Engineer: The target is the SNF2-related helicase from the Pseudomonas syringae group, and the binder is a nanobody; residues are counted straight along each chain.
Target sequence: MPADDMGLDKTRQAVIAAGIRAQGKPVLVIVLNSLIINWQREILMVFPQAQIAMQTVDANAGWIIVNYERLGDFVMHANRFAVMVIDKAH
Starting nanobody, our first reference: QVQLVETGGGLVQAGGSLRLSCAASGRSVSDLYVAWFRQAPGTEREFVALIIEGGVALYADSVKGRFVISRDNDKNMAYLQMNSLKSEDTAIYYCGALPRDDIAVANEPDGYDYWGQGTQVTVSS
Structures and binding effects alike are computed, judged by how a model rates the interface, and none of them is measured.

Engineer: Round one pairs I to F at position 52, in the second binding loop, with E to Q at 108, in the third. I52 rests on the target's L71, and E108 forms a salt bridge with its R21. Does the pair improve, impair or maintain binding?

Analyst: It likely maintains binding, so the reference stays. F52 spreads over the target's I30, Y68, L71 and I86, while Q108 swaps the salt bridge for a hydrogen bond to the backbone of A82. The wider aromatic contact may be offset by the lost charge pairing.

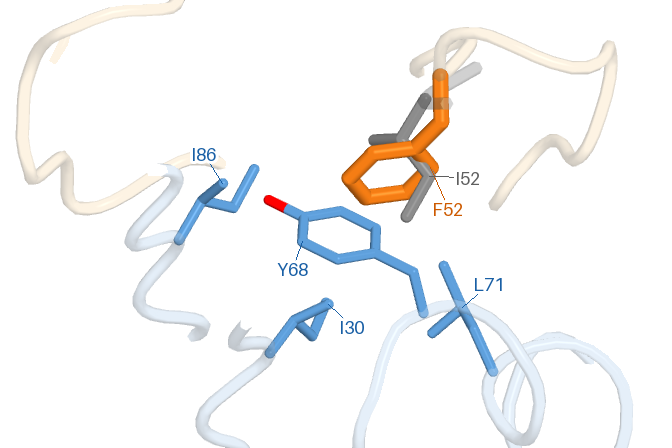
Close-up of I to F at position 52, old side chain gray and new one orange, with the target's I30, Y68, L71 and I86 in blue. These views use one predicted model apiece and draw its polar contacts as dashes; the text goes by what most predictions agree on, which may be fewer bonds.

Engineer: Next, on the same reference, E to I at 53 and L to V at 58, both in the second loop. E53 lies against the target's Y68; L58 reaches M76, A78 and M84. Tighter or looser?

Analyst: Neither; predicted affinity matches the reference, which stays. I53 only grazes K88, and V58 keeps M84 alone, as expected of a shorter side chain. I52 picks up Y68, which may compensate.

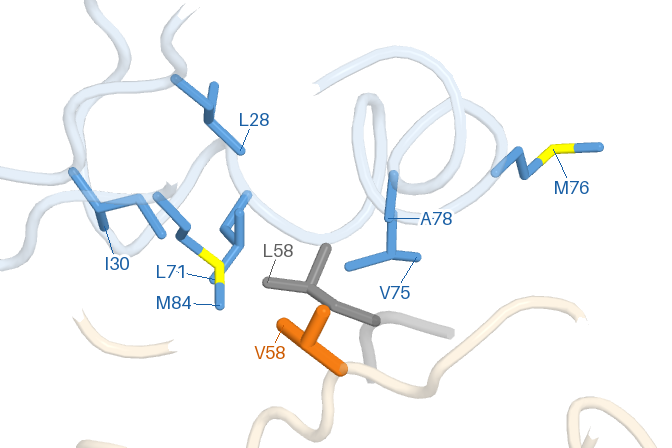
Close-up of L to V at position 58, with the target's L28, I30, L71, V75, M76, A78 and M84.

Engineer: Statement: E to V at 53 plus I to L at 103 would impair recognition. E53 again starts on Y68, and I103, in the third loop, sits against the target's K10, W39 and D87. True?

Analyst: Not true; recognition is predicted to hold steady, and the reference is unchanged. V53 has no lasting contact, while L103 keeps all three neighbors and adds A14. One greasy side chain seems to stand in for another of equal size at 103.

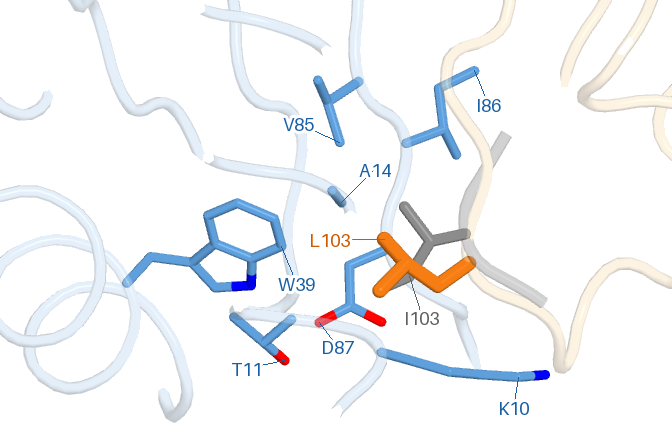
Close-up of I to L at position 103, with the target's K10, T11, A14, W39, V85, I86 and D87.

Engineer: What's the verdict on Y to M at 33, in the first loop? Y33 packs against the target's I86.

Analyst: Neutral: predicted binding is unchanged, and so is the reference. M33 holds I86 and also reaches K88. The contact with I86 apparently needs a hydrophobic surface more than an aromatic ring.

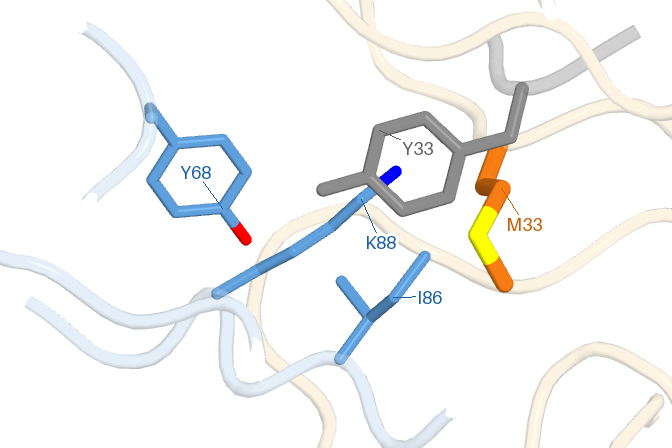
Close-up of Y to M at position 33, with the target's Y68, I86 and K88.

Engineer: Would ordering I to L at 52 with N to Y at 107 give me a better binder than the reference? I52 has L71. N107, in the third loop, hydrogen-bonds through its side chain to the backbone of the target's A82 and M84, and lies against V83 and M84.

Analyst: No, a worse binder by prediction, so the reference stays. The model finds no placement it trusts, leaving no new contacts to read. The bulk of tyrosine in place of a compact amide may be the trouble, but the pair doesn't separate the two swaps.

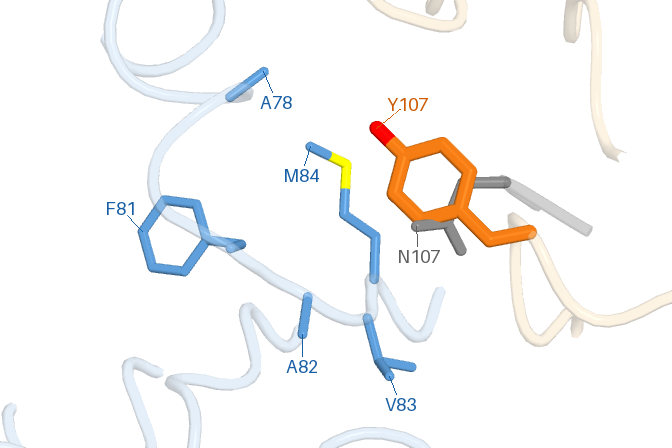
Close-up of N to Y at position 107, with the target's A78, F81, A82, V83 and M84.

Engineer: Back on the reference, estimate A to L at 57 with E to Q at 108. A57 merely brushes the target's M76; E108 has its salt bridge with R21.

Analyst: It likely maintains binding, and nothing is carried forward. L57 is just as marginal, now near V75. Q108 stays against R21 and hydrogen-bonds to the backbone of A82. The binder's D110 also forms a salt bridge with R21, which may cover for the charge lost at 108.

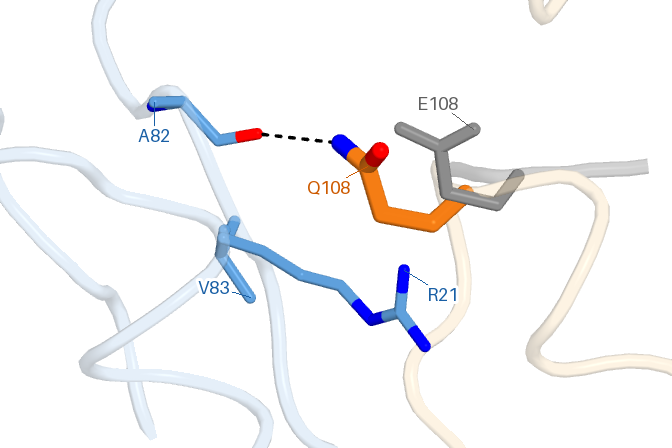
Close-up of E to Q at position 108, with the target's R21, A82 and V83.

Engineer: Relative to the reference, is G to R at 55 tighter or looser? G55, in the second loop, has no steady contact with the target.

Analyst: Neither; the two are predicted to bind equally well, and the reference stays. R55 finds no steady partner either, so its added charge and length seem to go unused.

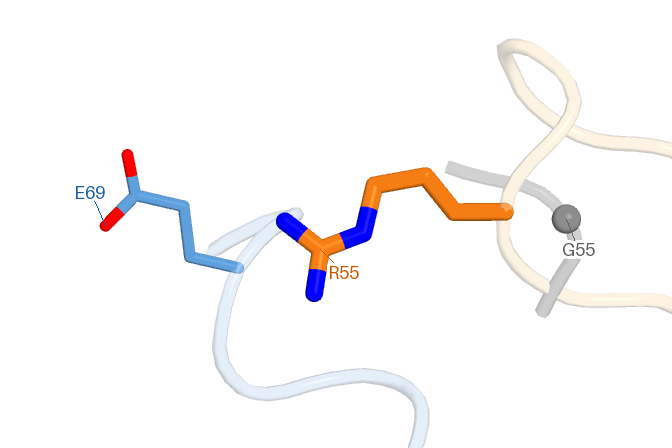
Close-up of G to R at position 55, with the target's E69.

Engineer: Statement: I to F at 103 plus A to F at 106 would impair recognition. I103 touches K10, W39 and D87. A106, also in the third loop, pairs backbone to backbone with the target's M84 and rests on I86. True?

Analyst: Not true; recognition is predicted to stay level, with the reference kept. The nanobody does shift its pose, though. F103 now meets A14, and F106 pairs with the backbone of V83 and covers M84 and V85. Contacts from Y33, I52 and A104 are lost, so the two large rings seem to trade one set of contacts for another.

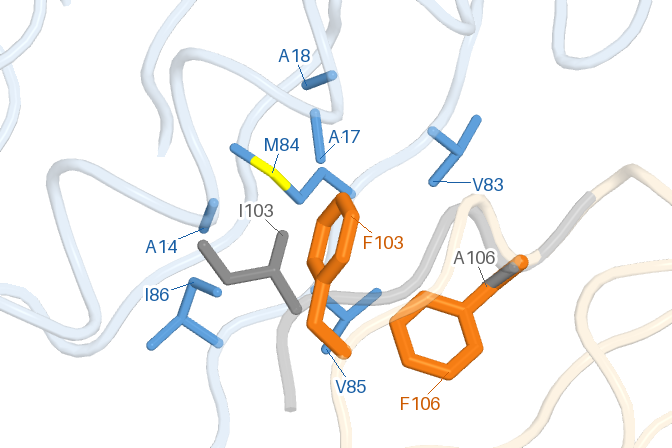
Close-up of I to F at position 103 and A to F at 106, the old binder laid onto the new pose, with the target's A14, A17, A18, V83, M84, V85 and I86.

Engineer: What's the verdict on V to E at 56 with N to L at 107? V56, in the second loop, packs on the target's L71, and N107 has its hydrogen bonds to A82 and M84.

Analyst: Unfavorable, with weaker predicted binding; the reference stays. Again there is no dependable pose to inspect. Leucine can't replace the side-chain hydrogen bonds of N107, and a charge at 56 would suit greasy L71 poorly. Either could be to blame.

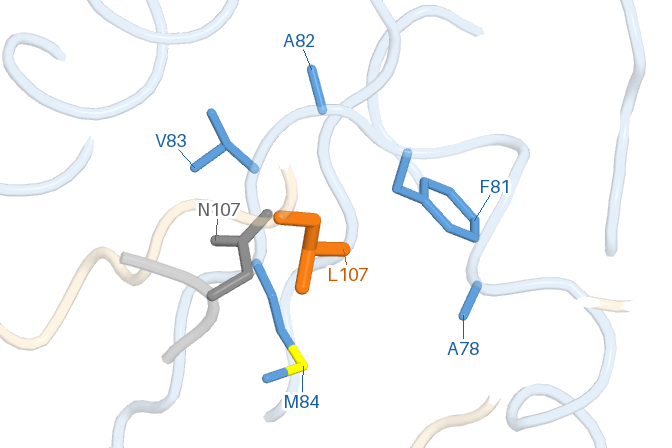
Close-up of N to L at position 107, with the target's A78, F81, A82, V83 and M84.

Engineer: Would ordering D to T at 102 with E to F at 108 give me a better binder? Both are in the third loop, and both old residues make salt bridges: D102 with the target's K10, E108 with R21.

Analyst: Yes, a better binder by prediction, and this pair becomes the reference. T102 only skims I86, D87 and K88, while F108 lies on R21 and V83. D110 takes up a salt bridge with R21. The hydrophobic contact with V83 may help, though the two swaps aren't separated.

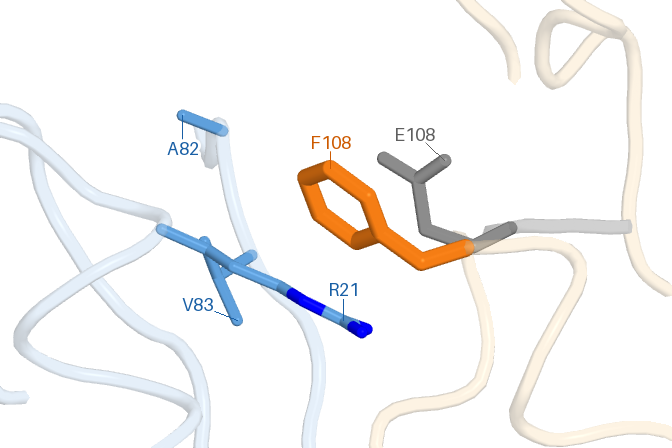
Close-up of E to F at position 108, with the target's R21, A82 and V83.

Engineer: On that new reference, estimate D to N at 101 with T to S at 102. D101 grazes K88 and A89; T102 is equally light on I86, D87 and K88.

Analyst: It likely maintains binding, so the reference stays. N101 and S102 touch almost the same residues, just as lightly. With so little contact at stake, small polar changes would be expected to matter little.

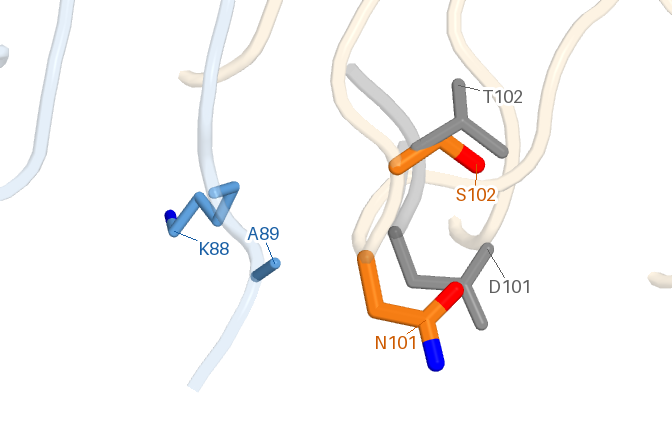
Close-up of D to N at position 101 and T to S at 102, with the target's K88 and A89.

Engineer: Is A to S at 104 tighter or looser than the reference? A104, in the third loop, pairs backbone to backbone with the target's I86.

Analyst: Neither; predicted affinity is the same, and the reference stands. S104 keeps that pairing, which doesn't depend on the side chain.

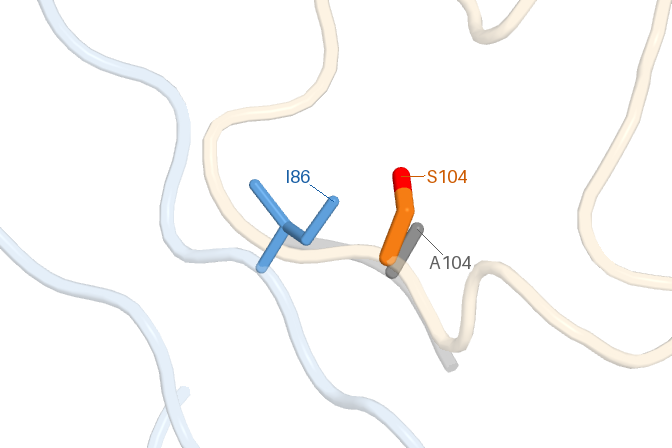
Close-up of A to S at position 104, with the target's I86.

Engineer: Statement: R to D at 100 would impair recognition. R100, in the third loop, barely meets the target's K88 and A89. True?

Analyst: Not true; recognition is predicted to remain steady, without a new reference. D100 does gain a salt bridge with K88, as opposite charges allow, but I52 loses L71. The contacts don't fully explain why the new bridge brings no gain.

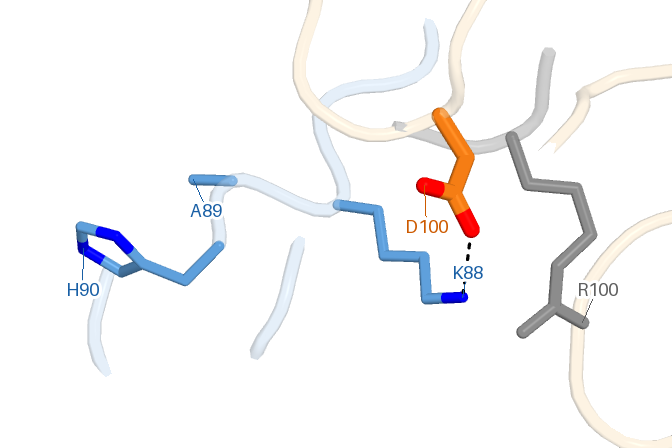
Close-up of R to D at position 100, with the target's K88, A89 and H90.

Engineer: What's the verdict on V to L at 105? V105, in the third loop, has only faint contact with a ring of target residues, among them A17, V83 and V85.

Analyst: Favorable: binding is predicted to improve, and L105 joins the reference. It now packs firmly on A17, V83 and V85. The likely reason is simple: a larger hydrophobic side chain fills more of a hydrophobic patch.

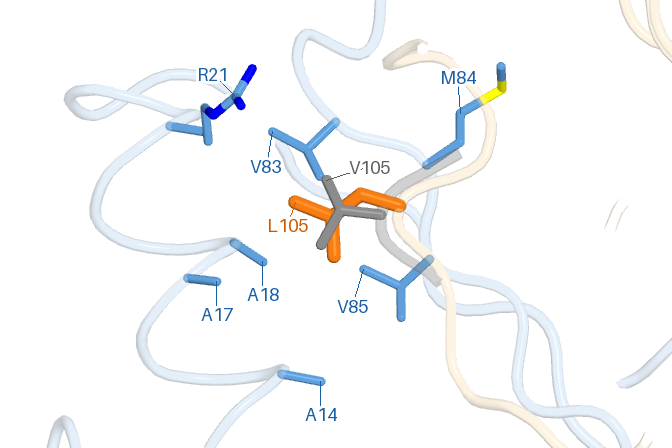
Close-up of V to L at position 105, with the target's A14, A17, A18, R21, V83, M84 and V85.

Engineer: Would ordering L to Y at 32 with Y to L at 33 give me a better binder than this one? In the first loop, L32 has no steady contact, whereas Y33 now hydrogen-bonds to the target's Y68 and lies on Y68, I86 and K88.

Analyst: Yes, a better binder by prediction, and both swaps carry forward. Y32 still has no steady contact, and L33 keeps only I86. Fewer contacts with a better result is something the contact list doesn't explain, and the pair leaves the credit open.

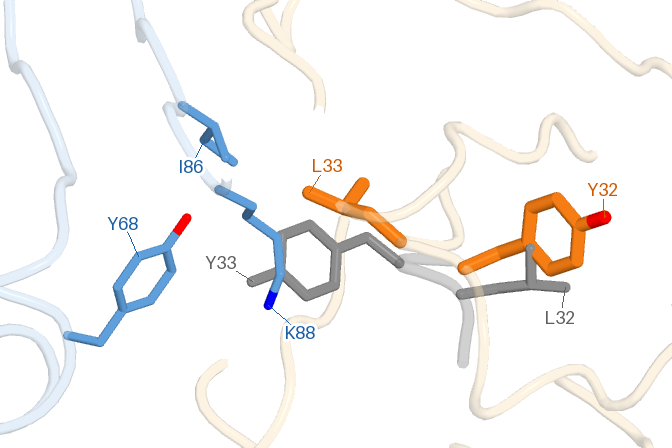
Close-up of L to Y at position 32 and Y to L at 33, with the target's Y68, I86 and K88.

Engineer: Estimate N to F at 107 with F to T at 108. N107 holds the backbone of A82 and M84, and F108 covers R21 and V83.

Analyst: It likely impairs binding, and by a large margin, so the reference stays. No credible pose emerges. The pair removes the amide at 107 and the aromatic surface at 108 together, so the damage can't be assigned to one.

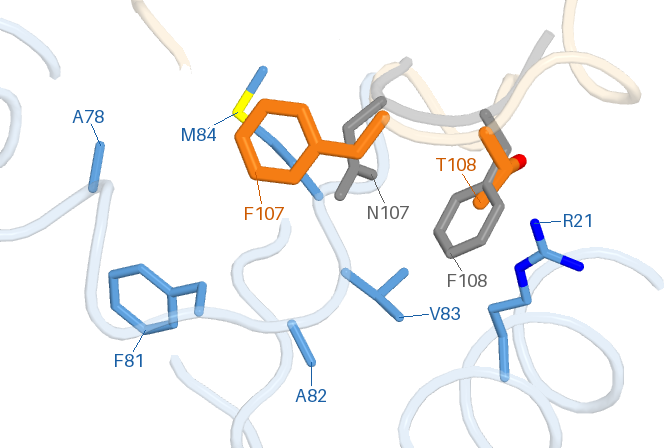
Close-up of N to F at position 107 and F to T at 108, with the target's R21, A78, F81, A82, V83 and M84.

Engineer: Is L to V at 33 with A to S at 104 tighter or looser than the reference? L33 rests on I86, and A104 has its backbone pairing with the same residue.

Analyst: Tighter, by prediction, and the pair becomes the reference. V33 still sits on I86, S104 keeps its pairing, and T102 gains a backbone pairing with A89. Serine at 104 was neutral alone on an earlier reference, which hints at V33 or the combination without proving either.

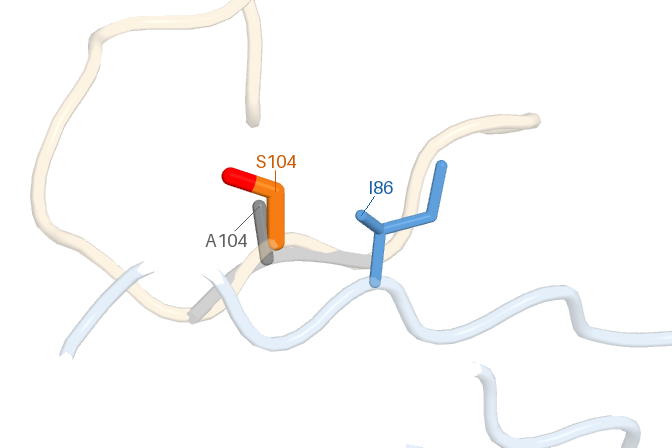
Close-up of A to S at position 104, with the target's I86.

Engineer: Statement: Y to G at 32 plus S to G at 104 would impair recognition. Y32 just brushes K88, and S104 is paired with I86. True?

Analyst: True, recognition is predicted to be impaired, and severely; the reference stays. Both glycines keep the old contacts, but V56 loses G72, K64 loses N79, and T102 loses its pairing with A89. Glycine's flexibility may loosen the loops, though the pair hides which position matters.

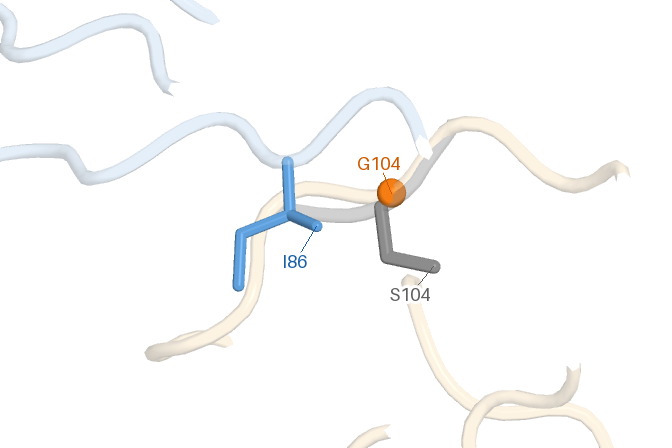
Close-up of S to G at position 104, with the target's I86.

Engineer: Which design stands at the end?

Analyst: The one with V33 and S104, predicted to bind far better than the starting nanobody. It carries Y32, V33, T102, S104, L105 and F108.
Final nanobody: QVQLVETGGGLVQAGGSLRLSCAASGRSVSDYVVAWFRQAPGTEREFVALIIEGGVALYADSVKGRFVISRDNDKNMAYLQMNSLKSEDTAIYYCGALPRDTISLANFPDGYDYWGQGTQVTVSS

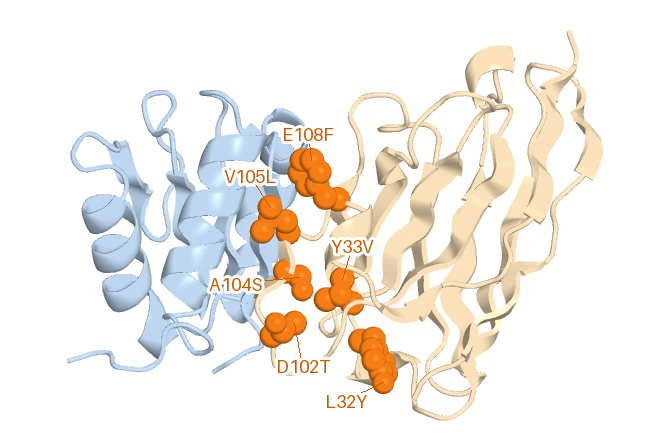
The whole final complex, target pale blue and nanobody pale orange, with the side chains that differ from the start as orange spheres.

Engineer: So what does this target want from a binder?

Analyst: The predictions favor a third loop that pairs with the target's strand at V83 to I86 and covers the hydrophobic surface around it. Position 105 gives the clearest lesson: leucine beats valine there, on its own. At 107, keep asparagine; tyrosine, leucine and phenylalanine all came with predicted losses, though always beside a second swap. At 108, phenylalanine arrived with a gain and glutamine was tolerated, while threonine appeared only in a failed pair.

At 33, a hydrophobic side chain against I86 is favored. Methionine held level, and leucine and then valine each came in an improving pair. In the second loop, I52, V56 and L58 supply greasy contact with L71 and M84; phenylalanine at 52 and valine at 58 were tolerated in pairs, but a charge at 56 is suspect.

Charge counts for less than it might seem. Gaining a salt bridge with K88 through D100 brought no predicted benefit, and the bridges from D102 and E108 were given up in a pair that improved. D110 can still answer R21. Finally, avoid putting glycine at 32 and 104 together, even though the backbone pairing at 104 survives it.